The target is a DUF5615 domain-containing protein from Nitrosopumilales.

Target sequence: MSDIEFLIDENILGLDRFLDGYEIKYRKIGDPDCPKRGSKDPEVAKFAQKNKLVVLTNDDKLTKQCDLLDVEYLFMDLRDFAKKVNEYSKSH

Starting nanobody, numbered sequentially rather than by antibody convention: EVQLVESGGGLVQTGDSLRLSCAASGSTFSIHTMAWFRQAPGKQRELVARVGQRGTAVYADFAKVRFTISRDTAKQTVYLQMSSLRPEDTAVYYCAVRVLLRDYWGQGTQVTVSS

Predicted complex (target, then binder):
């Protein structure tokens, strides 16, 4: 399958500018035909399920809803980044 | 390409327990869903349980009490712990995984529960 389409969750909307250069198909929360900003996680997951979208998110609770509905996602784990910050802060 | 190796099936008696294992290899991408299905002779393949990348499990009604699905992400392995087995659990059990919106299936392992 070469035409995967993604759904950008509202917490990481800035990702769109980095995707534009790669011809990646995506929608984002807040677009006219997508859930509005502030929509509940079950609504977002159901929308992704119906439209066969892969969710891009850093929200733990949204990933649980996606798992319940068998919706695929890529998770950006902020805890991993925080560990890098801690390592930097200790190297002085 | 993703390859699945199932193990743990066999012949057991009513009331026994069995643990099925399925190891996935050959994927450079995270496996999102790992699942067990079963197919008894003359019946359609049916979901037993599935577990998502972050550990949320979903069970068929018949499995909720007696079966437990779990996964070990480091080993890319999914398990099905089956307890209090009954003759009606006799089936070929299939491992399935989803990667990049594609489903991959194991060869199946036979579970036979005698009276």
């Amino acid at each position: 399958m070469s035409d995967i389409e993604f759904l950008i969750d509202e917490n990481i909307l800035g990702l769109d500018r980095f995707l534009d250069g790669y011809e990646i198909k995506y929608r984002k929360i807040g677009d006219p035909d997508c859930p509005k900003r502030g929509s509940k996680d079950p609504e977002v997951a159901k929308f992704a399920q119906k439209n066969k979208l892969v969710v891009l998110t850093n929200d733990d609770k949204l990933t649980k809803q996606c798992d319940l509905l068998d919706v695929e996602y890529l998770f950006m784990d902020l805890r991993d980044f925080a560990k890098k910050v801690n390592e930097y802060s200790k190297s002085h | 390409e993703v390859q699945l190796v199932e193990s743990g099936g066999g012949l057991v008696q009513t009331g026994d327990s069995l643990r099925l294992s399925c190891a996935a290899s050959g994927s450079t991408f995270s496996i999102h869903t790992m699942a067990w299905f079963r197919q008894a002779p003359g019946k359609q393949r049916e979901l037993v349980a599935r577990v998502g990348q972050r550990g949320t499990a979903v069970y068929a009604d018949f499995a909720k009490v007696r079966f437990t699905i779990s996964r070990d992400t480091a080993k890319q392995t999914v398990y099905l712990q089956m307890s209090s087995l009954r003759p009606e659990d006799t089936a070929v059990y299939y491992c399935a995984v989803r990667v990049l919106l594609r489903d991959y299936w194991g060869q199946g392992t036979q579970v036979t529960v005698s009276s």

All structures and binding effects described here are computational predictions, not measurements.

## Round 1

The first variant is H32F+R54F+L100I. Binder H32 (CDR1) rests against target E72 and Y73, and L100 (CDR3) hydrogen-bonds through its backbone to target E72. Binder R54 (CDR2) forms a salt bridge with target D60 and hydrogen bonds with T63 and Y73.

This variant is predicted to bind less tightly than the starting sequence, which remains the parent. Both phenylalanines reach target F75, but R54's polar bonds disappear and I100 makes no lasting contact. The added aromatic packing may not repay those losses.

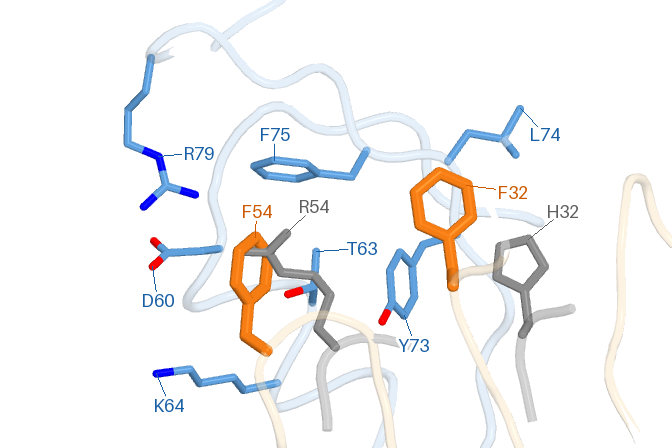
R54F and H32F near target D60, T63, Y73 and F75, with old side chains in gray, new ones in orange and target residues in blue. Dashes in these pictures mark polar contacts in a single prediction; only those that persist from model to model count as bonds in the text.

## Round 2

In G55D+R98H+R102I, binder G55 and R102 only graze target D67 and M1, respectively, whereas R98 forms a salt bridge with target D70.

If the binder takes on these replacements, its engagement will likely be impaired, and the parent sequence stays. No reliable binding arrangement emerges. Histidine is shorter than arginine and mostly neutral, so it may fail to pair with target D70, while D55 could repel target D67.

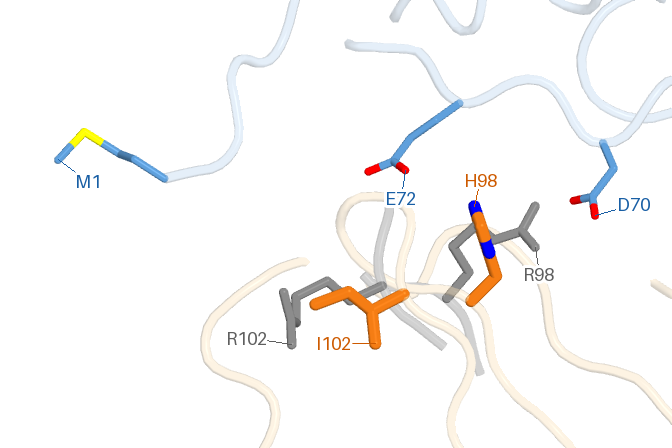
R98H and R102I with target M1, D70 and E72.

## Round 3

Q53L+R54S+T56V alters CDR2. Binder Q53 lies against target Y73, R54 reaches target D60, T63, Y73 and F75 while sitting near the like-charged R79, and T56 touches D67 and L68 on a target helix.

With these replacements, the modelled complex seems more tightly bound, and the variant becomes the parent sequence. S54 gives up the salt bridge but bonds to target D67 through both side chain and backbone. L53 adds a backbone bond to D67, and V56 extends its packing to target K64. A smaller residue at 54 may let the loop settle against the helix, although the three effects cannot be separated.

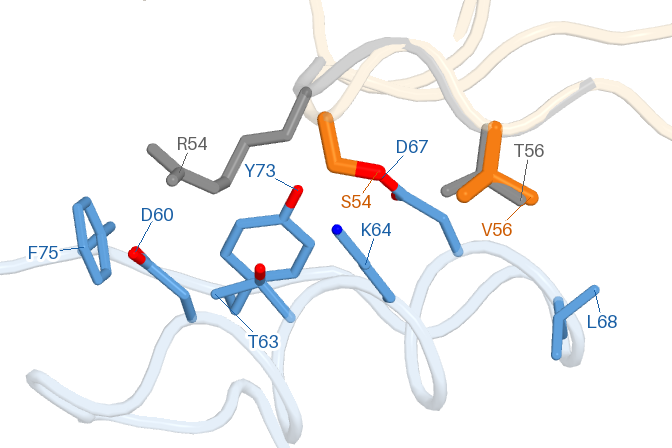
R54S and T56V near target D60, T63, K64, D67, L68 and Y73.

## Round 4

R50W replaces a CDR2 arginine that hydrogen-bonds to the backbone of target D67 and L68 and lies against D70.

The R50W variant is predicted to bind much less tightly than the parent sequence and is dropped. Tryptophan keeps the bond to target D67 but loses the one to L68, and binder H32 and L101 each lose a contact. Its single N–H probably cannot substitute for arginine's several donors and positive charge at this acidic helix end.

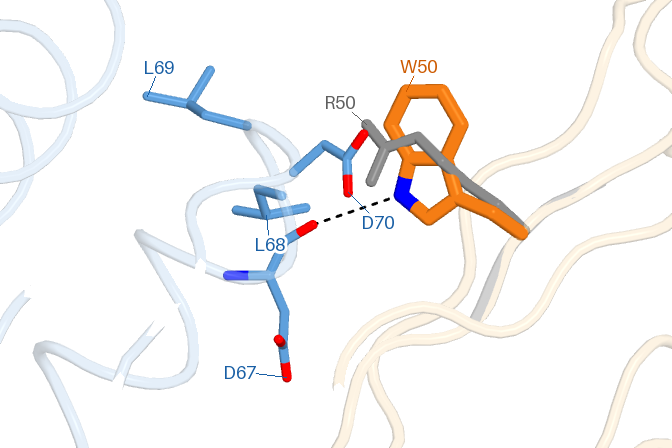
R50W beside target D67, L68, L69 and D70.

## Round 5

H32Y+S54N+L100Q touches all three CDRs. Binder H32 now hydrogen-bonds to target D67 and the V71 backbone, S54 bonds to target D67 and Y73, and the L100 backbone bonds to target E72.

Engagement will likely be severely impaired if the binder takes on this set, so the parent sequence stands. The variant has no dependable pose. Larger side chains at 32 and 54 may crowd the region around target D67, but no single cause can be identified.

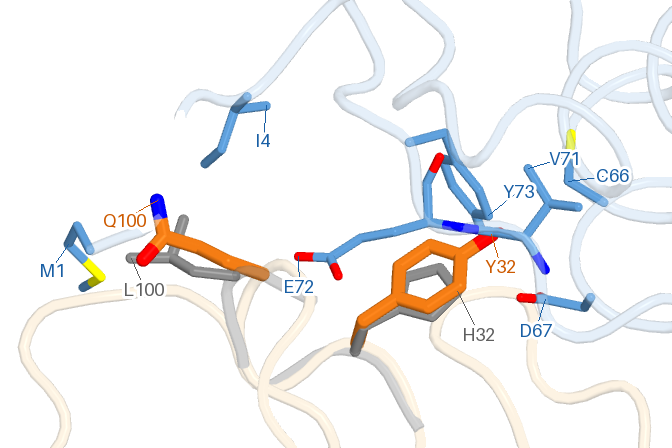
H32Y and L100Q overlaid on the parent pose, with target I4, D67, V71, E72 and Y73.

## Round 6

R50K exchanges one basic residue for another where the binder meets target D70 and the backbone of D67 and L68.

With R50K, the predicted complex seems far more loosely bound, and arginine is retained. No convincing pose is found. Charge alone is evidently insufficient, which suggests that arginine's flat guanidinium group matters because it can bond to two backbone carbonyls at once.

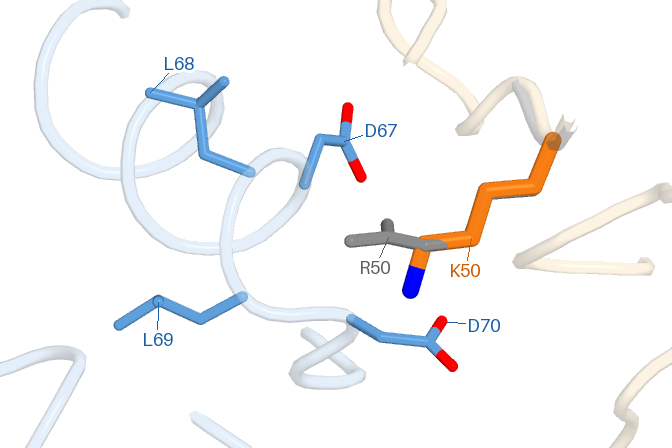
R50K overlaid on the parent pose, with target D67, L68, L69 and D70.

## Round 7

In G52A+R98G+L101G, binder G52 lies at the edge of contact with target D67, and R98 pairs with target D70. Binder L101 sits against target I4, V54 and E72, with a backbone bond to E72.

This variant is expected to bind far less tightly than the parent sequence and is set aside. Its placement on the target is uncertain. The two new glycines remove a charged and a hydrophobic anchor and may loosen CDR3, while the methyl group at 52 could also contribute.

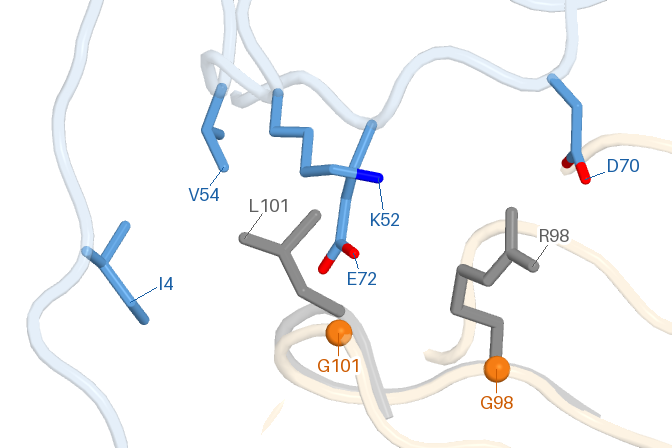
L101G and R98G overlaid on the parent pose, with target I4, V54, D70 and E72.

## Round 8

G52S adds a small polar side chain to a binder position that only brushes target D67.

If the binder takes on G52S, its engagement will likely be greatly impaired, so the parent sequence keeps glycine. No reliable pose remains. The slight original contact does not explain this, but the site may lack room for a side chain or require a backbone shape that favors glycine.

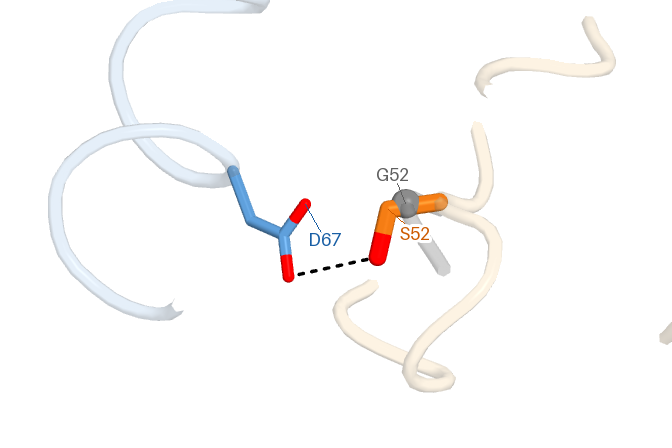
G52S beside target D67.

## Round 9

In F29Y+H32N+V99R, binder F29 has no persistent target contact and V99 scarcely reaches target E72. Binder H32 bonds to target D67 and V71 and lies along V71, E72 and Y73.

With these replacements, the computed complex seems more tightly bound, and they enter the parent sequence. N32 packs against target Y73 and hydrogen-bonds to its backbone, while Y29 and R99 add no firm contact. The smaller residue at 32 may fit the target strand better, and R99 may be attracted to the acidic surface nearby.

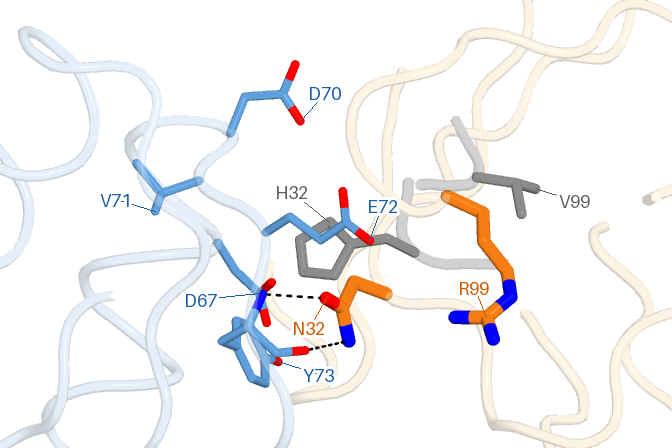
H32N and V99R near target D67, D70, V71, E72 and Y73.

## Round 10

In G52R+V56Y+R98M, binder G52 skims target D67, V56 covers target K64, D67 and L68, and R98 pairs with target D70.

The variant is predicted to bind much less tightly than the parent sequence and is not kept. It docks differently, with R52 forming salt bridges to target D70 and E72 while Y56 and M98 make only glancing contacts. The new ion pairs apparently cannot compensate for losing the original fit.

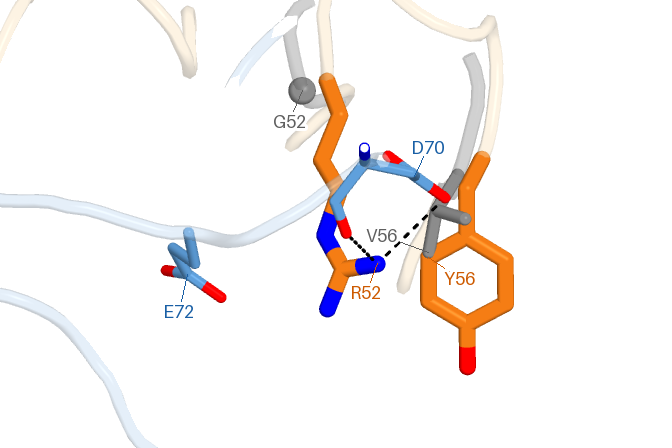
V56Y and G52R with target D70 and E72, the parent binder overlaid on the variant's pose.

## Round 11

R99V restores the starting residue at a CDR3 position where arginine makes only marginal contact with target E72.

If the binder takes on R99V, its engagement will likely be impaired, and R99 stays. Valine's contact with target E72 is equally marginal, so direct contacts do not explain the difference. The reversal shows that R99 helps in this background, perhaps through longer-range attraction to target D70 and E72.

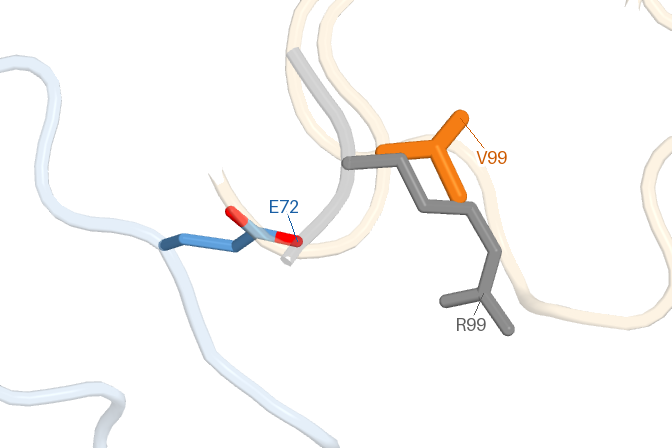
R99V beside target E72.

## Round 12

N32S shortens a binder side chain that lies against target Y73 and hydrogen-bonds to its backbone.

With N32S, the modelled complex seems more tightly bound, making this the new parent sequence. Serine keeps the packing without the hydrogen bond, and binder T33 and S54 each lose a bond too. Binder L53 shifts its backbone bond from target D67 to Y73, and L100 gains contact with target F6. The smaller residue may allow better overall seating, which seems to outweigh the lost bonds.

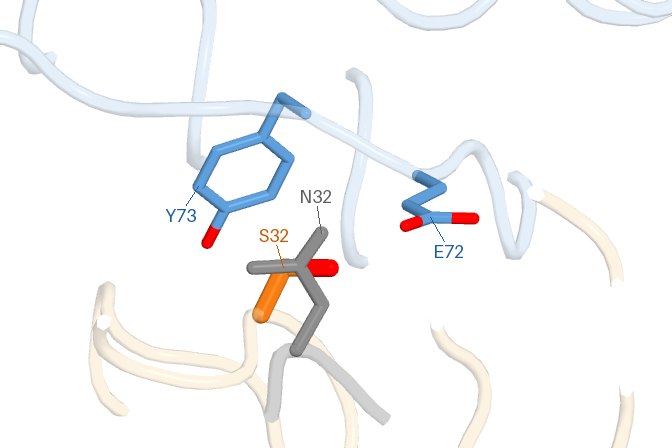
N32S near target E72 and Y73.

## Round 13

In S32R+R50N+S54G, binder S32 touches target Y73, and R50 bonds to the target's helix end and forms a salt bridge with D70. Binder S54 bonds to target D67 and lies against T63 and K64.

This variant is predicted to bind far less tightly than the parent sequence and is discarded. It has no trustworthy pose. Losing R50 is a plausible cause given rounds 4 and 6, although added bulk at 32 and the missing hydroxyl at 54 may also matter.

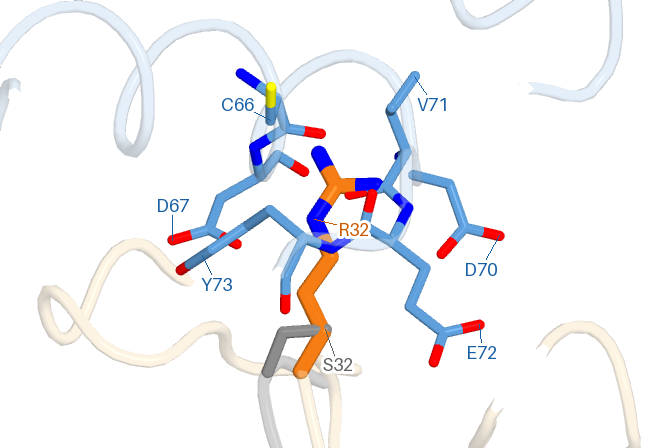
S32R overlaid on the parent pose, with target D67, D70, V71, E72 and Y73.

## Round 14

In L53Y+R99Q+L100W, binder L53 packs against and bonds to target Y73, and R99 lies just within reach of target E72. Binder L100 contacts target I4 and F6 and bonds through its backbone to E72.

Engagement will likely be impaired if the binder takes on these replacements, so the parent sequence is unchanged. Y53 gains packing with target F75 and a hydrogen bond to D77, but W100 loses target F6 and binder Y29 loses a contact with target L74. These losses, together with removal of the charge at 99, may outweigh the gains.

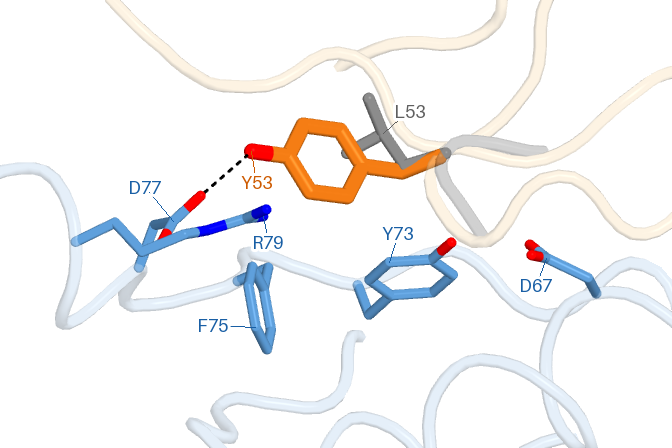
L53Y near target D67, Y73, F75, D77 and R79.

## Round 15

In S32N+S54H+V56I, binder S32 rests on target Y73, S54 bonds to target D67, and V56 contacts target K64, D67 and L68.

With this set, the predicted complex seems more loosely bound, and the parent sequence is retained. H54 bonds to target T63 but lacks serine's side-chain bond to D67, and I56 no longer touches D67. N32 regains its bond to target Y73 while binder L100 loses target F6. This reverses key shifts of round 12, so N32 may account for part of the decline.

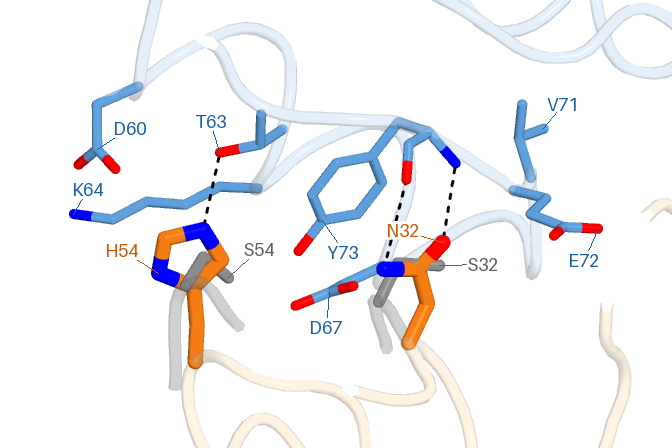
S54H and S32N near target T63, K64, D67, E72 and Y73.

## Round 16

S30T adds a methyl group to a CDR1 residue that has no stable target contact.

The S30T variant is predicted to bind about as tightly as the parent sequence, which keeps serine. Threonine makes no lasting contact either, which probably explains the indifference.

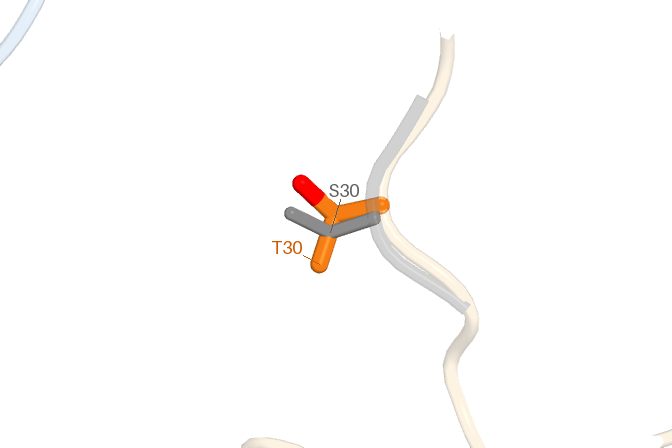
S30T, with no target residue near enough to be drawn.

## Final sequence and target preferences

The best design is the round 12 variant, which carries F29Y+H32S+Q53L+R54S+T56V+V99R and is predicted to bind far more tightly than the start, with a confidently modelled interface.

Final sequence: EVQLVESGGGLVQTGDSLRLSCAASGSTYSISTMAWFRQAPGKQRELVARVGLSGVAVYADFAKVRFTISRDTAKQTVYLQMSSLRPEDTAVYYCAVRRLLRDYWGQGTQVTVSS

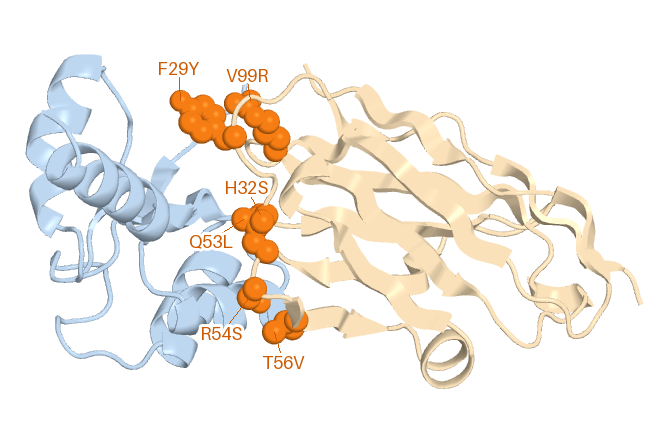
The final complex, with the target in pale blue, the binder in pale orange and side chains that differ from the start as orange spheres.

The predictions favor arginine at binder position 50, where it meets target D70 and the backbone of D67 and L68. They also favor R98 opposite target D70, although it is only ever replaced alongside other residues, and R99 near target E72. Binder L100 and L101 cover the hydrophobic patch of target I4, F6 and V54 while their backbones bond to E72.

Along the target helix and the Y73 strand, compact side chains fare best: glycine at binder position 52, serine at 32 against target Y73, and serine at 54 bonding to target D67. Binder L53 and V56 supply moderate nonpolar packing against target Y73 and L68, respectively, though their benefit, like that of S54, is seen only in combination.

The predictions argue against replacing R50, even with lysine, adding a side chain at 52, removing the charges at 98 and 99, or enlarging 32 and 54. Extra aromatic contacts or hydrogen bonds are not favored when they come at the expense of this close fit.